# Tuning a helical minibinder against a Clostridium DUF2004 protein

The site on this DUF2004 domain-containing protein from Clostridium posed an awkward chemical problem. Its largely helical surface was crowded with carboxylates, which are costly to strip of water, and broken up by small aliphatic residues and exposed aromatic rings. An 87-residue minibinder had to accommodate this mixture. All structures and binding effects described here were computed, not measured.

Target sequence: MKKDMILSVLEAEGLSEFDEIEYKKDFLVVDSYYVFDKAEIEAAISFANDNYKAEKDDTWYEEYYFPYLYDIAGDNIQEVLEELSEDEGVNAQLTICEMDIRSSDRCELLIVVSNNDFDMDKVLEDIEK

Starting binder: SIRLKDANLTSEELIALIEETVDEIFEERGLDALFDEGSREGRRAVRNVKHQARLKAFPFLQAHRGEDVDLEDAVAAAVRAGLEEAQ

Modelled complex:
Amino acid sequence: MKKDMILSVLEAEGLSEFDEIEYKKDFLVVDSYYVFDKAEIEAAISFANDNYKAEKDDTWYEEYYFPYLYDIAGDNIQEVLEELSEDEGVNAQLTICEMDIRSSDRCELLIVVSNNDFDMDKVLEDIEK
Amino acid sequence: SIRLKDANLTSEELIALIEETVDEIFEERGLDALFDEGSREGRRAVRNVKHQARLKAFPFLQAHRGEDVDLEDAVAAAVRAGLEEAQ
């Protein structure tokens, strides 16, 4: 598995601050951030304001603003992972960590790539230990 | 024809219509010929242009929902403007 090439592809697609988590042989496990640009943030604000007419509170963020941003980051990176899987013959999955209000312009992604089939839930459980 | 002010689209429905319209206009204008979609870089560029066009069109259309204009024309105009800005 060409780990440096995979990381380079992910970086070119806008992911940053890679932190590789040691796991098993033939696995690449990385924690990273998708930093939203101005247009993405403005669209998320517009979406949340249109769907939630009360004063901005936790519900505005948790039910509308964050889920909109999760869809942006997830859709963009999932498409990259699908291309990468086809091109390199690997299995790749992501999970999105919950955002919080203190860091509302970026979201944390965990990405797992392996030559082997794997259960994402098992990997997540293993690395939390 | 449906008027924008009468369409009563949810945000999700409007986003889906914008996405469809971006793909249609991108193809209609032959914009895929400007990119080497055989390369990762070319495919990335196409994704970025479409992504930015959608993101610019949506807030504009949200702000103008009450206008008495044809729905398809309004969405197409917003998407064309977004594609120009994205390039």

The binder's second helix supplied most of the starting contacts, with a smaller share from the first. Each step was made on the running best.

## Step 1: F58H

Modeling suggested that, upon F58H, the binder retained its affinity. Like the phenylalanine, the histidine lay against target F47, and it also touched and hydrogen-bonded to target Y68. Elsewhere, binder H51 gained contact with target N76, while hydrogen bonds from binder S11 to target D50 and binder Q52 to target D37 disappeared. Gains and losses may have canceled, and F58 stayed.

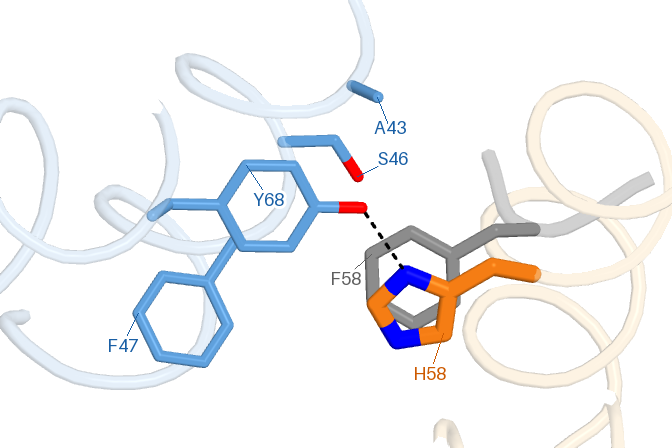
F58H near target F47 and Y68, with the old side chain gray, the new one orange and target residues blue. These views use one predicted model apiece and draw its polar contacts as dashes; the text follows the consensus of the predictions, so the two can differ.

## Step 2: K56Q

The K56Q binder was a comparable predicted hit to the running best. The lysine had only grazed target A39, and the glutamine found no lasting partner, so little seemed at stake. Binder R44 picked up a salt bridge to target E13, but the replacement was not kept.

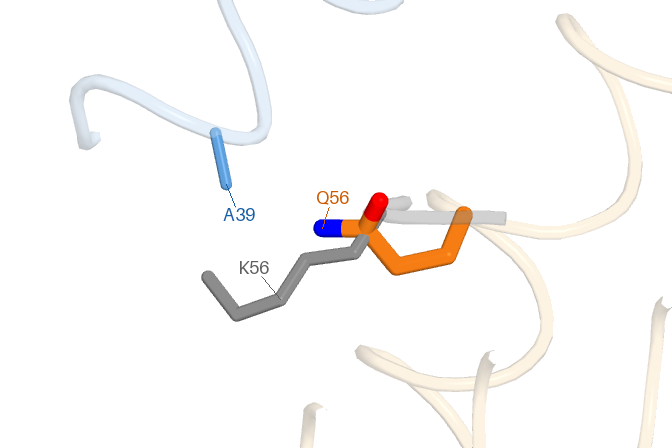
K56Q beside target A39.

## Step 3: L55F

The predicted effect of L55F on binding was negative. The leucine had nestled against target A39 and E40, whereas the variant could not be placed reliably. A rigid ring may have been too bulky there, and L55 stayed.

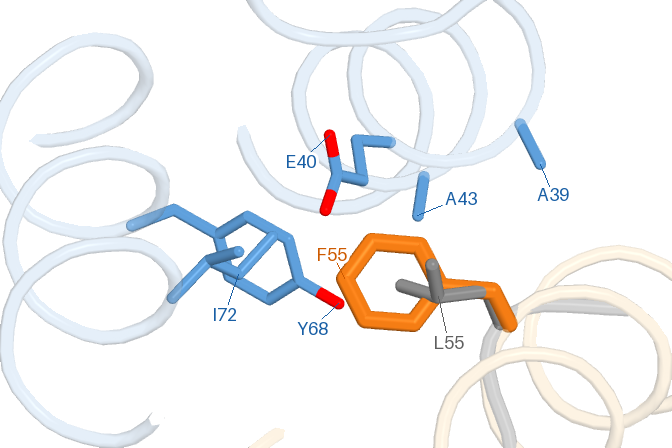
L55F laid onto the earlier design's pose, near target A39, E40 and A43.

## Step 4: R44A

As far as modeled binding went, R44A was neutral. The arginine had rested on target A12 and E13, and the alanine merely brushed E13. That packing apparently contributed little, although the running best kept R44.

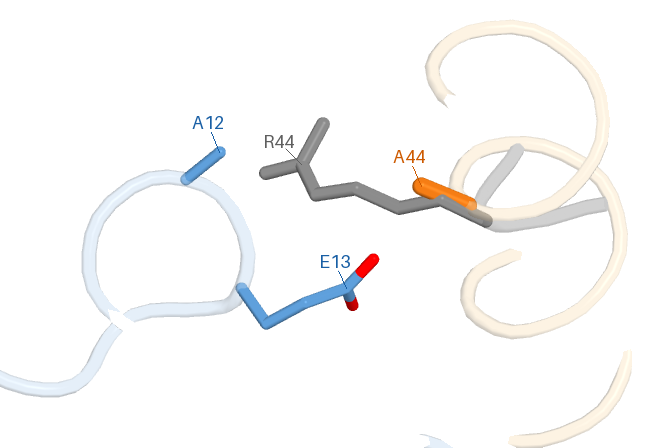
R44A opposite target A12 and E13.

## Step 5: L55K

With L55K, the binder was predicted to hold the target more loosely. No dependable pose emerged to show what became of the leucine's packing against target A39 and E40. Since neither an aromatic ring nor a long charged chain had served, the position probably favored a compact aliphatic group. L55 remained.

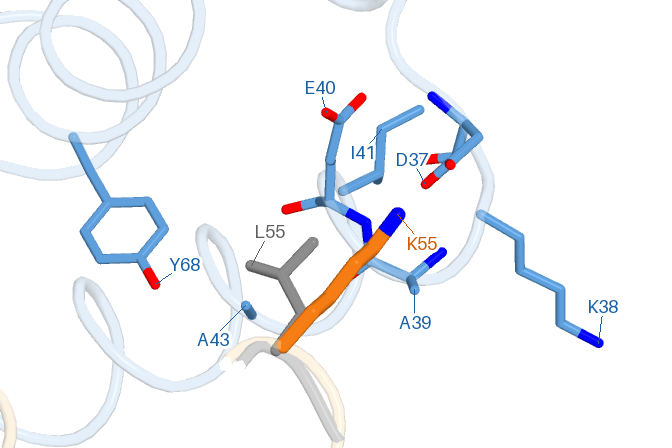
L55K laid onto the earlier design's pose, near target A39, E40 and A43.

## Step 6: R43D

The modeled complex bearing R43D was looser than that of the running best. The arginine had lain along target E83 and formed salt bridges with E83 and D87. The variant's placement was uncertain, but an aspartate facing those carboxylates would plausibly turn attraction into repulsion. It was discarded.

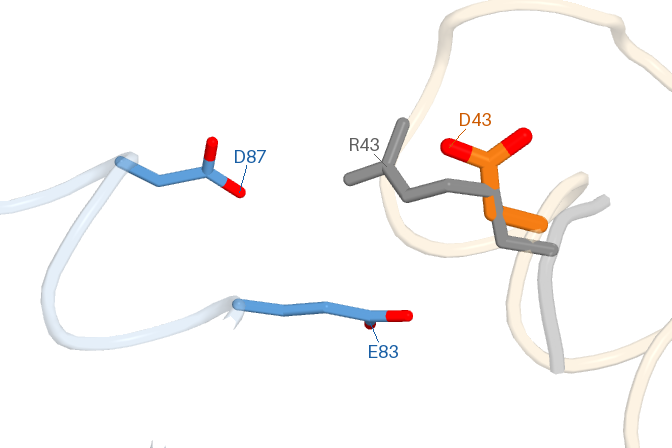
R43D facing target E83 and D87.

## Step 7: E37Q, Q62V and R65K

Modeling suggested that, upon E37Q, Q62V and R65K together, the binder gained a great deal of affinity. Binder position 37, in a loop, had no persistent target contact before or after. V62 preserved the glutamine's packing against target D50 but gave up its hydrogen bond, while K65 formed a salt bridge with D50, which the arginine had scarcely reached. Binder H51 also gained contact with target N76.

Better charge pairing may have helped, as might removing an acid from the binder, but no replacement was tested alone. All three entered the running best.

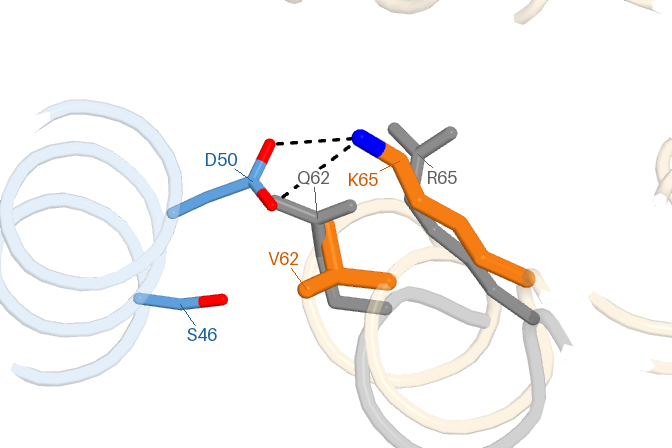
Q62V and R65K near target S46 and D50.

## Step 8: I15P

The I15P binder was a weaker predicted hit than the running best. The isoleucine, in the first helix, had leaned on target F47 and Y68, and the proline held no contact. Lost hydrophobic packing or a distorted helix could explain the decline, since proline lacks a backbone amide hydrogen. I15 stayed.

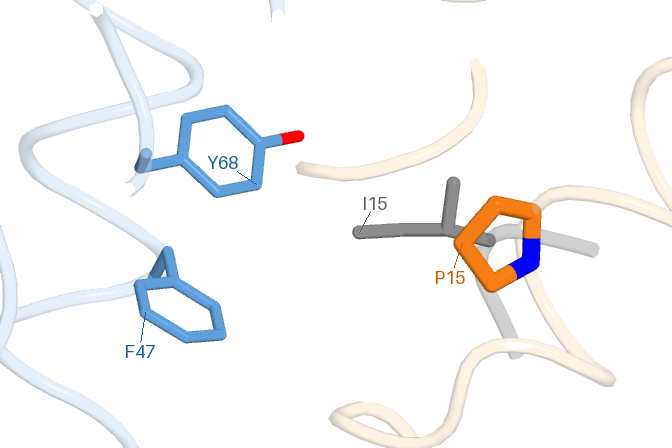
I15P beside target F47 and Y68.

## Step 9: S11A, E12W and R47M

The predicted effect of combining S11A, E12W and R47M was strongly negative, and the variant had no reliable pose. Binder S11 had touched target F47 and hydrogen-bonded to D50 and N51, whereas binder E12 had only skimmed that ring. Binder R47 had bridged to target E13 and E83 and packed against E79. Losing the hydroxyl, adding bulk and removing the charge could each have contributed. None was kept.

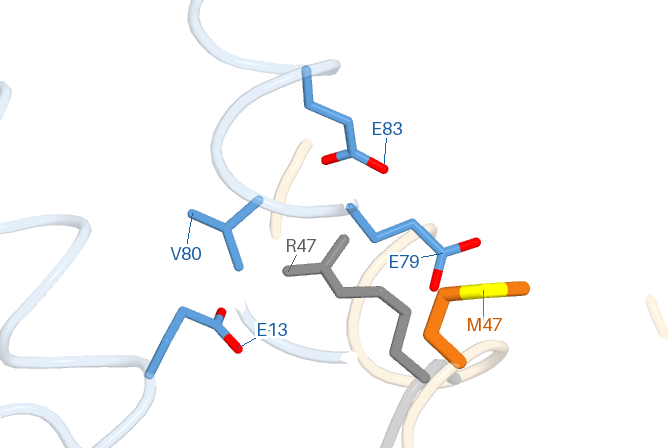
R47M among target E13, E79, V80 and E83.

## Step 10: R40E

For modeled binding, R40E was severely detrimental. The arginine had combined packing on target V9 with salt bridges to D87 and E88. The variant could not be positioned with confidence, and repulsion from those acids was the likely cause. R40 stayed.

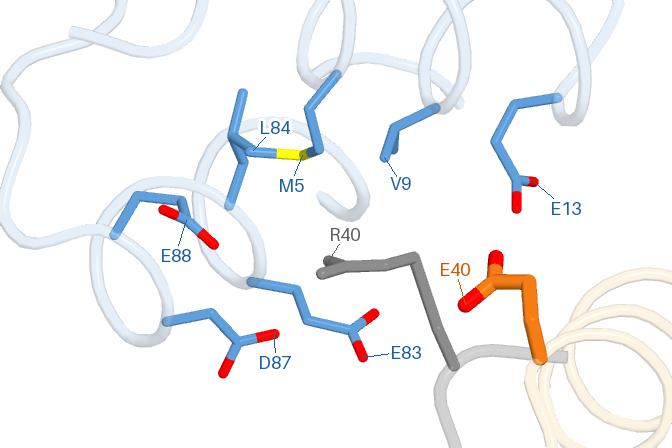
R40E near target V9, D87 and E88.

## Step 11: R47M

With R47M alone, the binder was expected to bind more loosely. Methionine kept the packing against target E79 but could not reproduce the salt bridges to E13 and E83. Binder R43 also lost its packing on target E83, and binder R44 its packing on target A12. The charged tip therefore seemed to matter, and R47 remained. The decline was smaller than in step 9, suggesting that S11A, E12W or both had added to that loss.

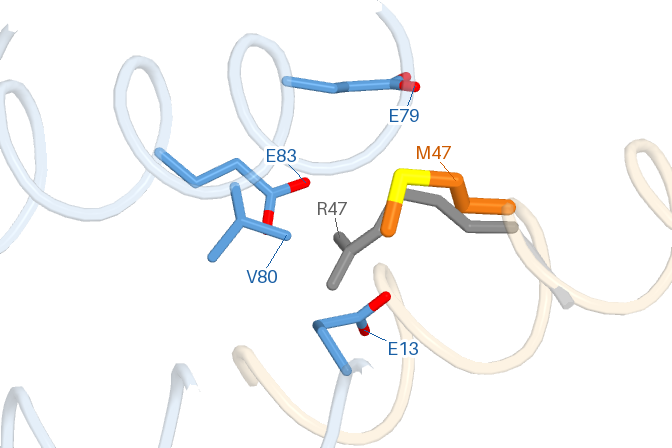
R47M facing target E13, E79 and E83.

## Step 12: N48R

The modeled complex bearing N48R was tighter than that of the running best. The asparagine had made no sustained contact, whereas the longer arginine hydrogen-bonded to the backbone of target A12. That reach, perhaps aided by extra positive charge near an acidic surface, probably explained the gain. R48 was carried forward.

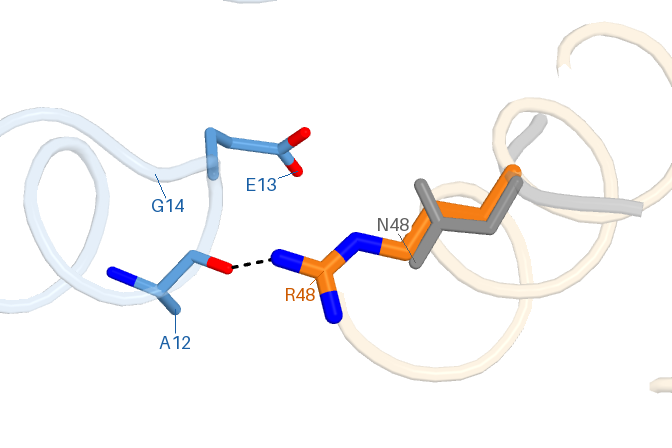
N48R near target A12, E13 and G14.

## Step 13: P59I

Modeling suggested that, upon P59I, the binder's affinity rose sharply. The proline had sat against target A43 and S46, and the isoleucine packed against E42 and A43. This modest shift hardly explained so large a gain. Removing a proline from within the main binding helix may have allowed more regular backbone hydrogen bonding. I59 joined the running best.

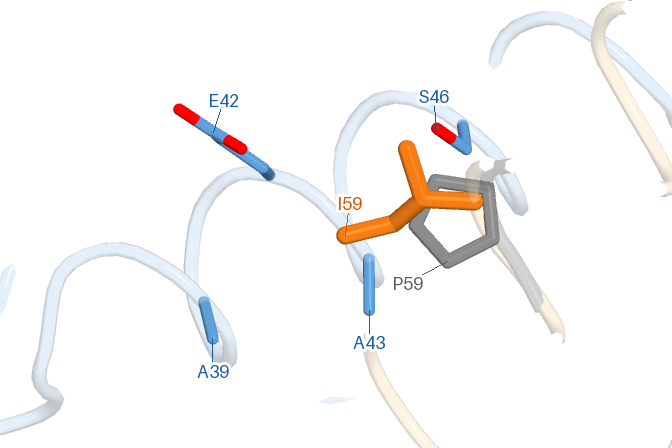
P59I beside target E42, A43 and S46.

## Step 14: E12D

The E12D binder was predicted to be a hit comparable to the running best. Either acid made only glancing contact with target F47, so shortening the side chain apparently cost nothing. E12 was retained.

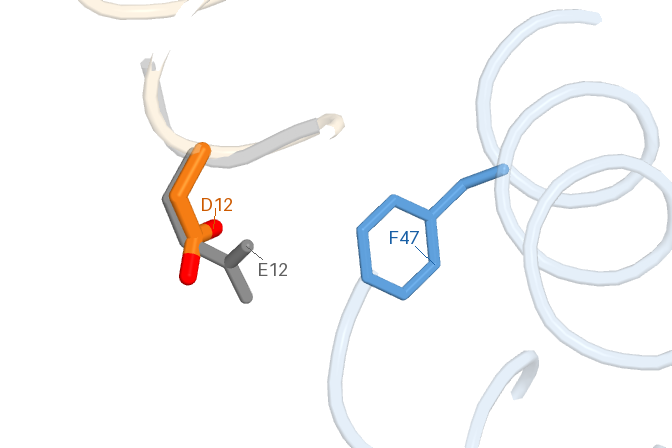
E12D beside target F47.

## Step 15: I59T

The predicted effect of I59T was neutral. Threonine traded the isoleucine's packing for light contact with target E42, A43 and S46, while binder F58 gained contact with target A43. This tolerance suggested that step 13 owed more to losing proline, or to the beta branching shared by isoleucine and threonine, than to hydrophobic bulk. I59 stayed.

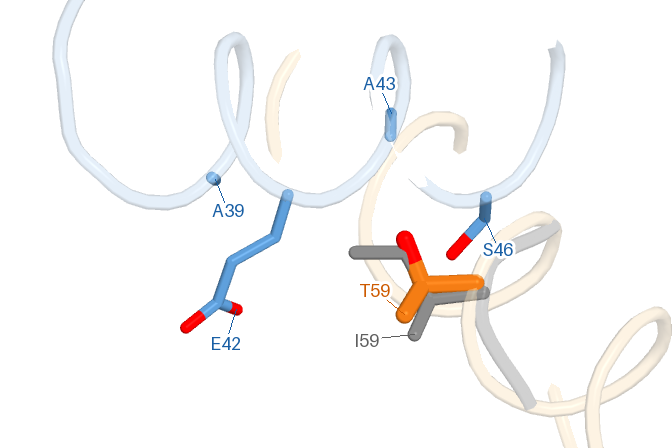
I59T near target E42, A43 and S46.

## Step 16: R47A, H51T and V62A

In the models, R47A, H51T and V62A together were detrimental to binding. Binder A47 lost the salt bridges to target E13 and E83 and scarcely reached E79. Binder T51 lost the histidine's hydrogen bonds to target E40 and N76 and its packing on E40 and I72, while binder A62 fell away from target D50.

Neighboring arginines rearranged. Binder R44 left target A12 to hydrogen-bond with N76 and pair with E79, binder R48 paired with target E13, and binder R43 stopped packing on target E83. The new bonds apparently did not compensate. The loss could not be assigned to one replacement, and none was kept.

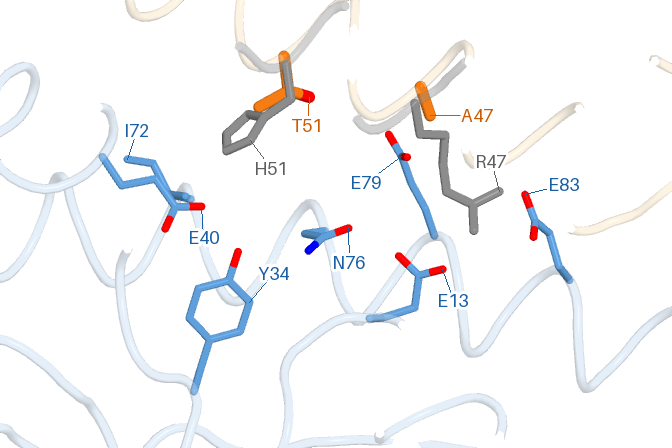
R47A and H51T near target E13, E40, I72, N76, E79 and E83.

## Step 17: R43N, F58N and I59T

With R43N, F58N and I59T, the binder was predicted to bind far more loosely. Binder N43 offered a hydrogen bond to target E83 in place of the arginine's packing and its salt bridges to E83 and D87. Binder N58 lost the ring's contacts with target S46 and F47, and binder T59 only brushed target E42, A43 and S46. Because I59T alone had been neutral, the loss probably came from R43N, F58N or both. The variant was set aside.

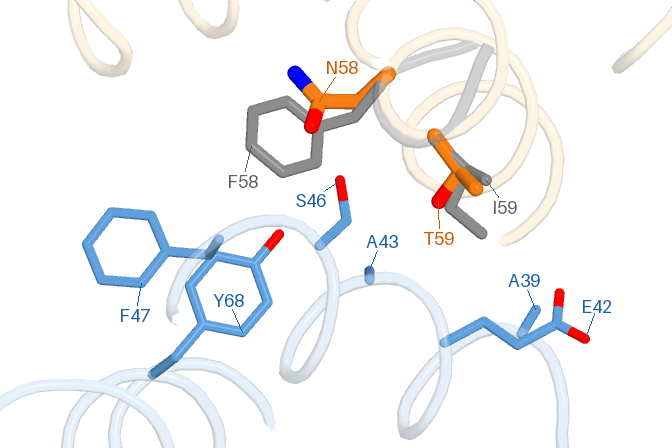
F58N and I59T near target E42, A43, S46 and F47.

## What this target wanted

The best design overall came from step 13 and carried E37Q, N48R, P59I, Q62V and R65K. It was predicted to bind far better than the starting binder, with a confidently modeled interface.

Final binder: SIRLKDANLTSEELIALIEETVDEIFEERGLDALFDQGSREGRRAVRRVKHQARLKAFIFLVAHKGEDVDLEDAVAAAVRAGLEEAQ

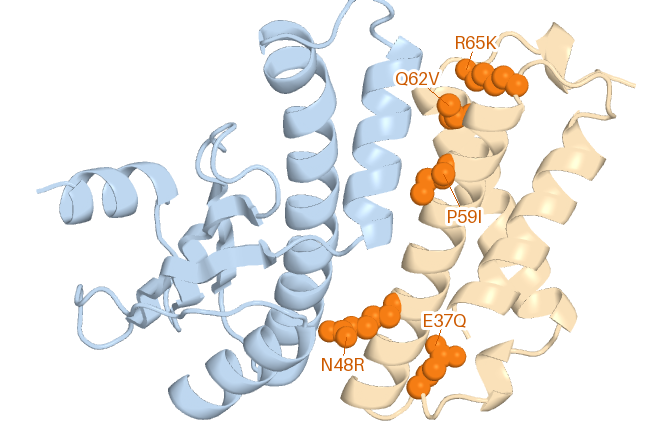
The final complex, with the target pale blue, the binder pale orange and side chains that differ from the start as orange spheres.

The predictions favored arginines at binder positions 40, 43 and 47, facing target E13, E83, D87 and E88, and another at 48 to reach the target's A12 backbone. Along the same helix, they favored a compact aliphatic leucine at 55, a ring at 58 against target F47, and isoleucine or threonine at 59. Binder I15 was preferred to proline near the target's aromatic residues.

The hydrogen-bonding side chains of binder S11 and H51, and the V62 and K65 pair at target D50, also belonged to the favored interface, though their individual worth was not isolated. Binder positions 12, 44 and 56 tolerated the single replacements tried. The predictions argued against acids facing the target's carboxylates, loss of charge at binder position 47, phenylalanine or lysine at 55, and proline within the contacting helices.